# Designing a minibinder against a bacterial KaiB domain-containing protein

This site on a bacterial KaiB domain-containing protein posed a mixed chemical problem: a binder had to cover a hydrophobic patch, pair with an exposed strand edge and accommodate scattered charges, all with one small fold.

Target sequence: MFQLRLYVAGQTQRSRDAMRDLSALLEATMAGRYSLVIVDVLKEPEQAREYDVFATPTLVKSNPPPVRKVVGNFRDPERVLAGLGMRP

Starting 93-residue binder: MKKLTKEDEKELYRLFSLDELEKALDNPEKKEEIKKFAEKYGVDSSLVDELFDAYRKFKDAGYTEIVYEGKSSKFNRVLSKLFKEFYKKKKEQ

Modelled complex:
Amino acid sequence: MFQLRLYVAGQTQRSRDAMRDLSALLEATMAGRYSLVIVDVLKEPEQAREYDVFATPTLVKSNPPPVRKVVGNFRDPERVLAGLGMRP
Amino acid sequence: MKKLTKEDEKELYRLFSLDELEKALDNPEKKEEIKKFAEKYGVDSSLVDELFDAYRKFKDAGYTEIVYEGKSSKFNRVLSKLFKEFYKKKKEQ
């Protein structure tokens, strides 16, 4: 079970695109094998500090170790999954 | 020098979000707003210039970056340094 956290800064088009693209890739490749929490750093900036998240959007794989992050966009599923060390 | 309040921490995250950096990249007025925010907390505005230079390269590379075991892009390293400077001023009081 992969534990994932998506950090966004408010409700912007980039935030919506990030959530859409990420949901599509995870359901297509990792269905039933992940949990995803959305953190709005404008409401809870302390949670971003926990994983040294500065840029948004940022996707964090908090479990299993090691912690890995993908910054930017999630339009390329192979790059995102490889970056996090996640195999379909 | 002004200490970072909770509301200013939220503004820090907003101003340096990718969404806002993109809006400011070729907008001198918005870029100056960001520099004034940094200056308010005693953060060197030249770091903001360095950040935008790094952001342009990050954007041109397709703007996906993997941060793993201390490996990160120049964009992420400059942004991290900038955030640490904001938090450093808070701690030094």

All structures and outcomes here were computed, not measured. Each trial applied its swaps to the parent sequence, meaning the best design up to that point.

## Trial 1

K6->R/Y13->F/K59->E changed two binder lysines with no steady target contact, plus a first-helix tyrosine that lay against target V41, P45, A48 and F54 and hydrogen-bonded to the V53 backbone. Predicted affinity rose, and this became the parent sequence.

R6 reached the target's K43 backbone, P45 and E46, forming a salt bridge with the last. F13 kept the nonpolar contacts without the hydrogen bond, and E59 made no steady contact. The arginine plausibly helped, but was not tested alone.

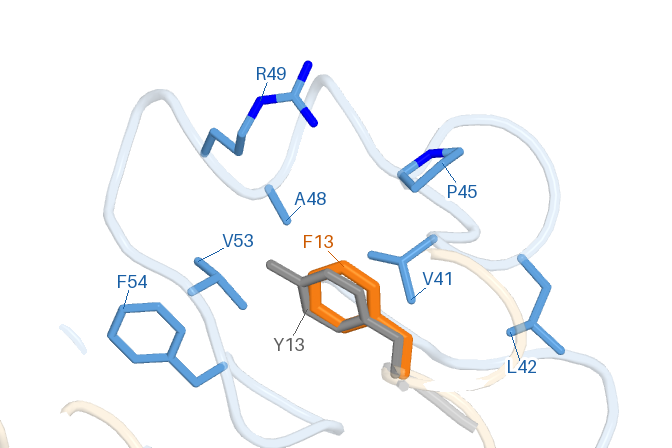
Y13->F near target V41, P45, A48 and F54, with the old side chain gray, the new one orange and target residues blue. These views use one predicted model apiece and draw its polar contacts as dashes; the discussion ignores those that don't recur across predictions.

## Trial 2

R6->Q/S17->T/I66->Q altered that arginine, a loop serine grazing target A9 and T56, and a strand isoleucine resting on target G83. The model suggested lower affinity.

Q6 only brushed P45, T17 remained marginal, and Q66 added a hydrogen bond to the target's R79 backbone. Losing the arginine's salt bridge and backbone bond may have outweighed that gain.

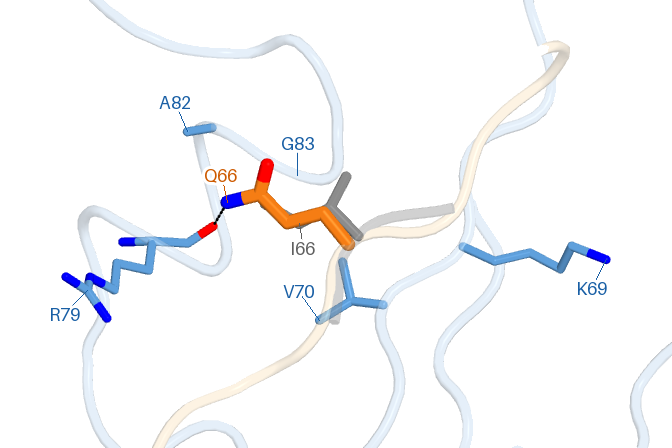
I66->Q beside target V70, R79 and G83.

## Trial 3

In K10->V/D19->Y/T64->Y, the outgoing lysine touched target L42 and P45, the aspartate hydrogen-bonded to T12 and the R14 backbone, and the threonine to N73 and R79. The variant was predicted to bind about equally, so the parent sequence stayed.

V10 kept the lysine's contacts, Y19 lay against T12 and R14 without hydrogen bonds, and Y64 exchanged N73 for V70 and V80. Gains and losses may have cancelled.

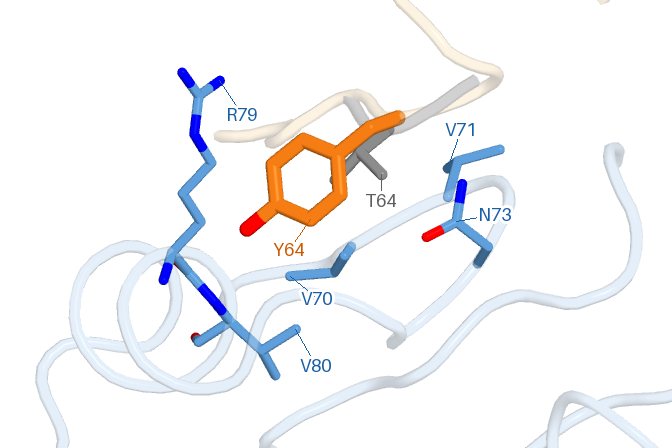
T64->Y among target V70, N73, R79 and V80.

## Trial 4

L18->M/I66->Q/V67->W replaced a second-helix leucine nestled among target R14, T56, P57 and G72, the isoleucine on G83, and a valine whose backbone paired with target K69. With these swaps, computed affinity fell.

M18 lost P57 and the backbone bond to T56, while W67 preserved the strand pairing. Poorer seating of residue 18 could explain the drop, though Q66 had now appeared in two weaker designs.

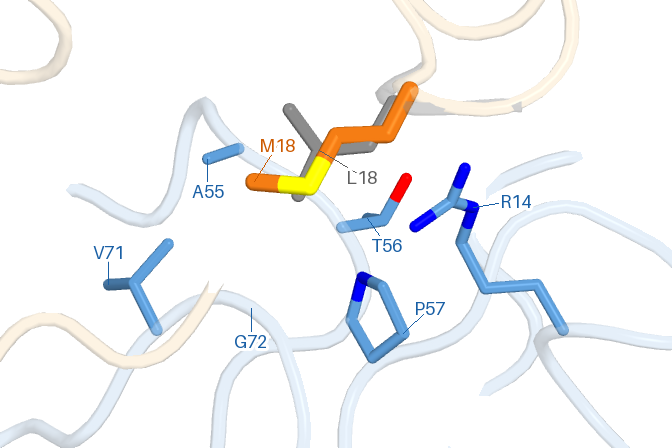
L18->M near target R14, T56, P57 and G72.

## Trial 5

M1->P/Y63->G changed the binder's first residue, which had no steady contact, and a loop tyrosine whose backbone bonded to target N73. The model put affinity far higher, and this became the parent sequence.

P1 made no steady contact and G63 kept the N73 bond. Elsewhere, binder E59 gained a salt bridge to target R14, and T64 and E65 engaged target V71 more fully. Glycine may have let the loop settle, although its effect was not separated from the proline's.

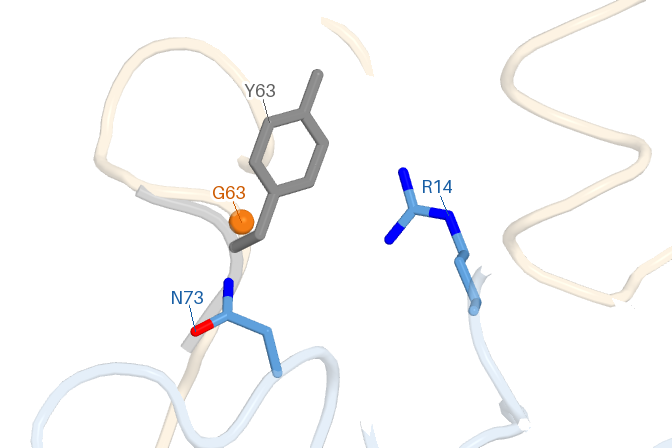
Y63->G with target R14 and N73.

## Trial 6

E59->L/E65->K removed the glutamate bridging to target R14 and the one that paired with and leaned on target V71. The variant was expected to bind worse.

L59 had no steady contact, K65 kept only the backbone pairing, and binder G62 lost its bond to target N73. The broken salt bridge was a likely cost, and a lysine near target R79 may have added another.

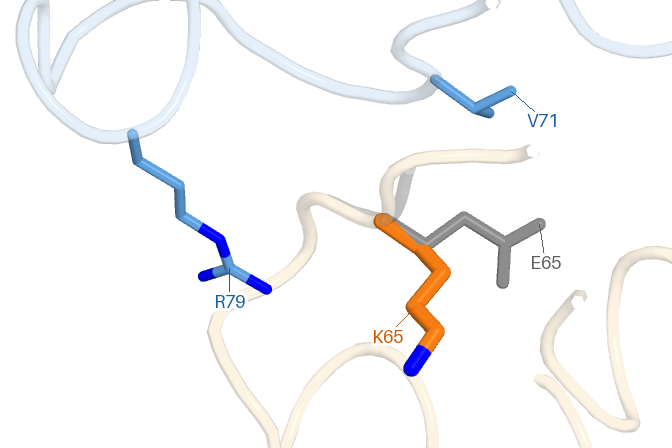
E65->K beside target V71 and R79.

## Trial 7

E65->A/K90->M shortened the glutamate on target V71 and replaced a last-helix lysine close to the like charge of target R49. Predicted affinity held steady, and neither swap was kept.

A65 retained the backbone pairing, while binder F58 picked up contact with V71. M90 merely grazed R49, so removing the repulsion brought no evident benefit.

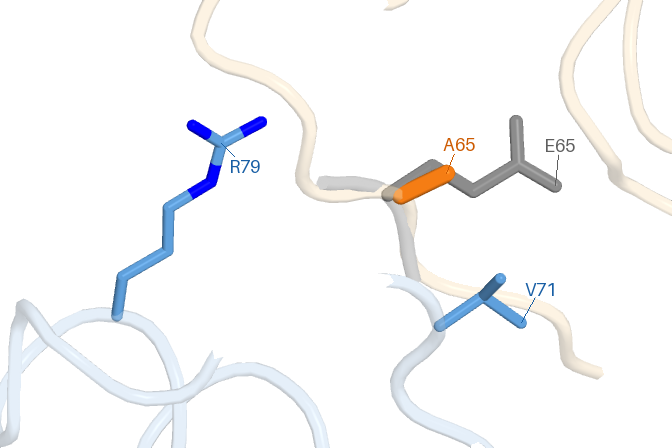
E65->A next to target V71 and R79.

## Trial 8

E9->S/D19->R/E22->R took away three binder acids: E9 bridged to target R49, D19 hydrogen-bonded to T12 and the R14 backbone, and E22 bridged to R14. The model suggested a drop in affinity.

All those polar links disappeared, as did binder E59's bridge to R14. Placing arginines around a target arginine probably hurt, alongside the loss at R49.

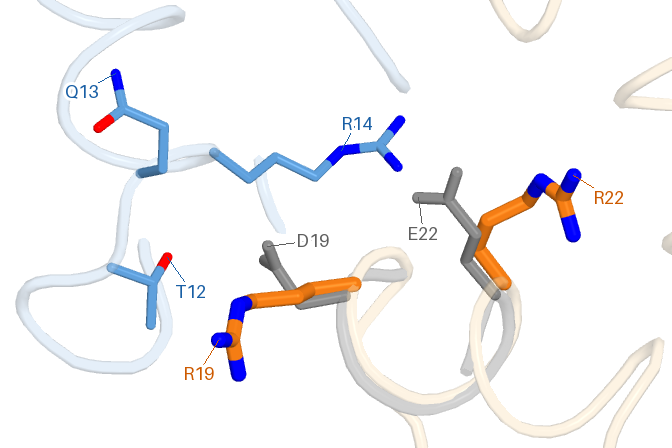
D19->R/E22->R around target T12, Q13 and R14.

## Trial 9

K30->L/E65->A combined a third-helix lysine that had no steady contact with the glutamate on target V71. Computed binding was about the same, leaving the parent sequence in place.

L30 made no steady contact either, and A65 again held the strand pairing, which requires only backbone atoms.

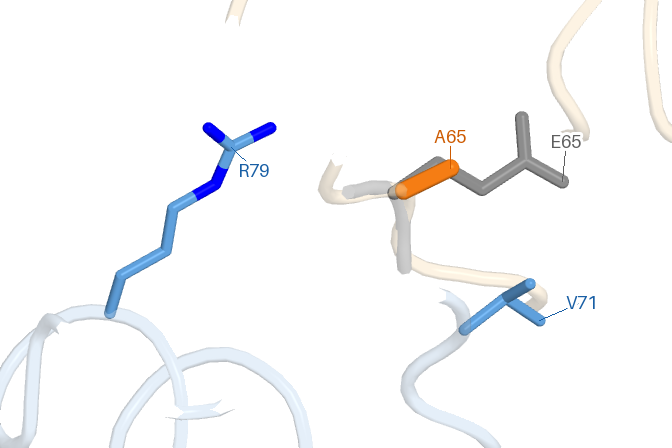
E65->A with target V71 and R79.

## Trial 10

L12->A/E65->A trimmed a first-helix leucine lacking steady target contact and the same glutamate on V71. Expected affinity stayed level, and the swaps were dropped.

A12 remained outside the interface, and binder F58 again met V71, perhaps compensating for the shorter side chain at 65.

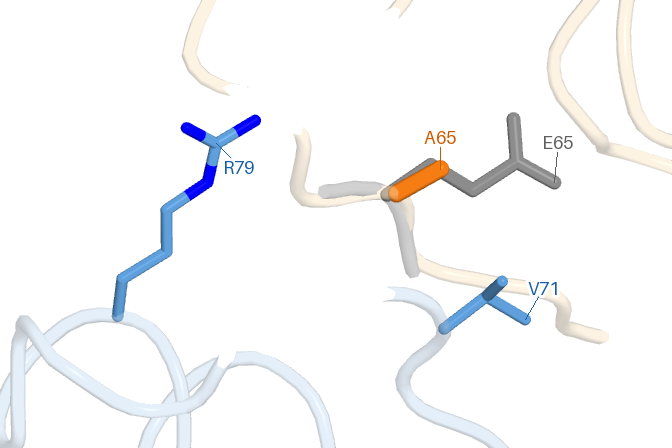
E65->A alongside target V71 and R79.

## Trial 11

E65->M/V67->A changed the binder strand residues paired with target V71 and K69. The model left affinity lower than before.

Both pairings survived and M65 still touched V71, though binder Y87 lost target R49. The contacts offered no clear explanation; alanine's weaker preference for strands was one possibility.

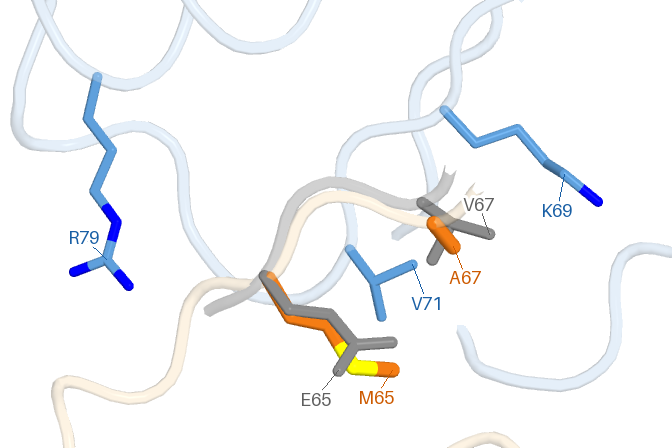
E65->M/V67->A opposite target K69, V71 and R79.

## Trial 12

R6->I/F13->I replaced the arginine engaging target K43, P45 and E46 and the ring seated among V41, P45, A48 and F54. The variant was predicted to bind less tightly.

I6 kept only P45. I13 touched V41, L42 and P45 but no longer reached A48 or F54. Either the lost polar bonds or the less complete filling of the patch could have been responsible.

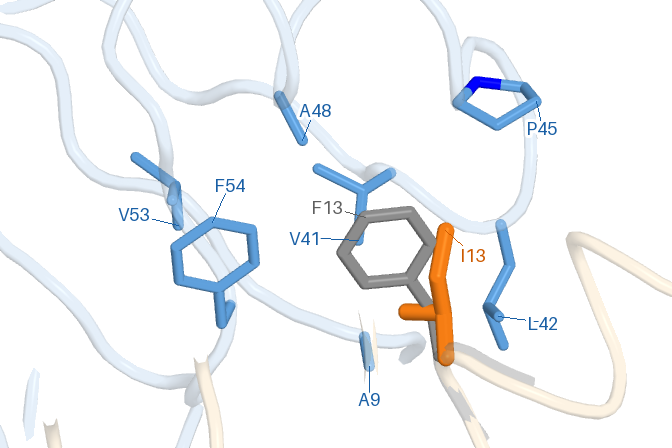
F13->I among target V41, L42, P45, A48 and F54.

## Trial 13

Y55->F/L79->I/K90->M altered a binder tyrosine hydrogen-bonded to target R14, a leucine against target F54 and A55, and the lysine near R49. Modelled affinity was essentially unchanged, so the parent sequence stood.

F55 and M90 made no steady contact, while I79 kept the leucine's partners. New contacts from binder L18 and F75 to target A55 may have offset the missing hydroxyl.

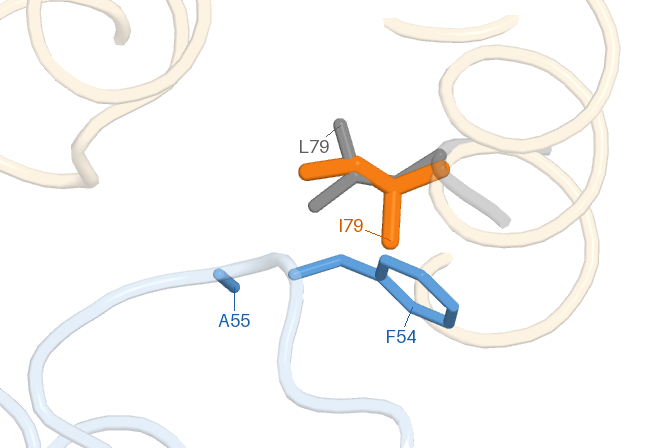
L79->I against target F54 and A55.

## Trial 14

D60->K/E65->A/L79->I changed an aspartate without steady contact, the glutamate on target V71 and the leucine on target F54 and A55. The model left affinity where it was, and nothing was carried forward.

K60 stayed clear of the target, A65 kept its pairing, and I79 again appeared an adequate hydrophobic substitute.

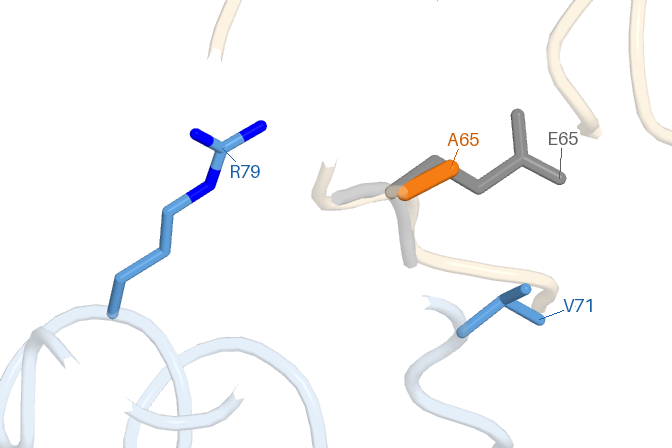
E65->A facing target V71 and R79.

## Trial 15

Y68->F/K90->R modified a loop tyrosine lying against target P66 and R68, and the lysine near target R49. Predicted binding was about equal, and the parent sequence remained.

F68 held the same contacts, suggesting the hydroxyl was dispensable. R90 touched R49 but preserved the like-charge pairing.

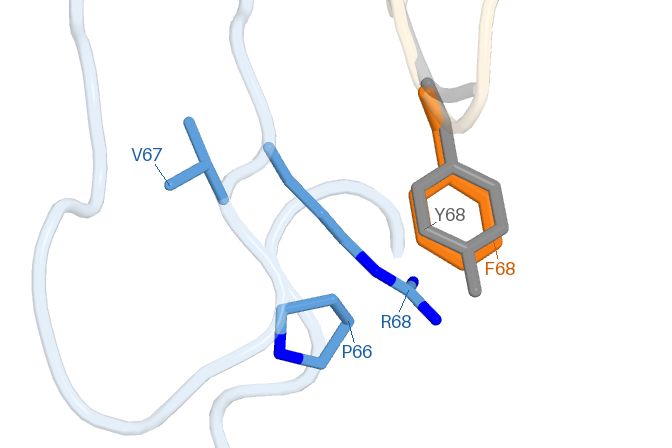
Y68->F beside target P66, V67 and R68.

## Trial 16

E22->Y/Y55->K/L79->A replaced the binder's glutamate and tyrosine bonded to target R14, along with the leucine on target F54 and A55. Computed affinity fell sharply.

Y22 only skimmed R14, K55 brought positive charge close to it, and A79 scarcely reached F54. Damage to both the charged and hydrophobic regions probably accounted for the size of the loss.

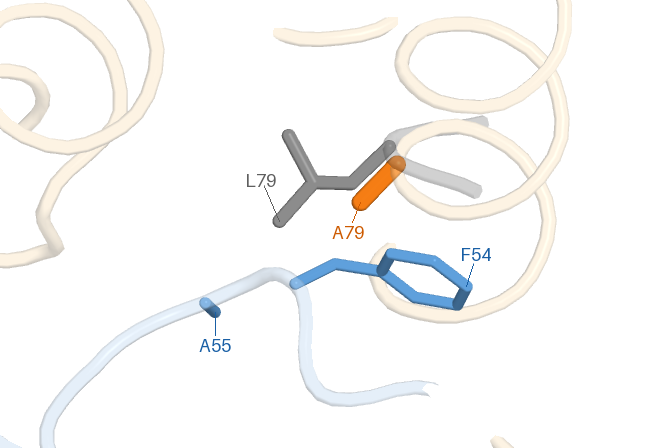
L79->A near target F54 and A55.

## What the predictions favored

The best design came from trial 5, carried K6->R/Y13->F/K59->E and M1->P/Y63->G, and was predicted to bind far better than the start, with a confidently modelled interface.

Final sequence: PKKLTREDEKELFRLFSLDELEKALDNPEKKEEIKKFAEKYGVDSSLVDELFDAYRKFEDAGGTEIVYEGKSSKFNRVLSKLFKEFYKKKKEQ

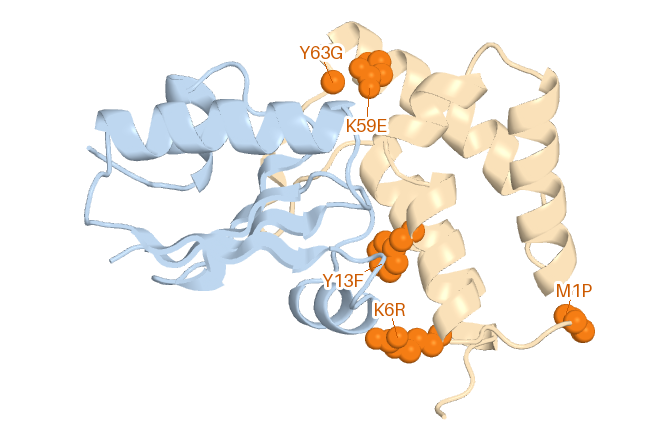
The whole final complex, with the target pale blue, the binder pale orange and side chains differing from the start as orange spheres.

Since swaps came in groups, individual preferences remained inferences. On the target's V41, P45, F54 and A55 patch, the predictions favored an aromatic ring at binder position 13 and leucine or isoleucine at 79, supported by F83. Binder L18 suited the surface around target T56 and G72.

The favored charges were complementary: binder R6 for target E46, E9 for target R49, and E22 and E59, with D19 and Y55 nearby, for target R14.

Along target K69 to N73, the predictions favored backbone pairing through binder 65 and 67, keeping I66 and V67, with glycine at 63 in the preceding loop. Position 65 tolerated alanine, and 68 accepted tyrosine or phenylalanine.

The changes to avoid, each seen in designs predicted to be weaker, were positive charge around target R14, loss of binder R6, glutamine at 66 and smaller side chains against target F54.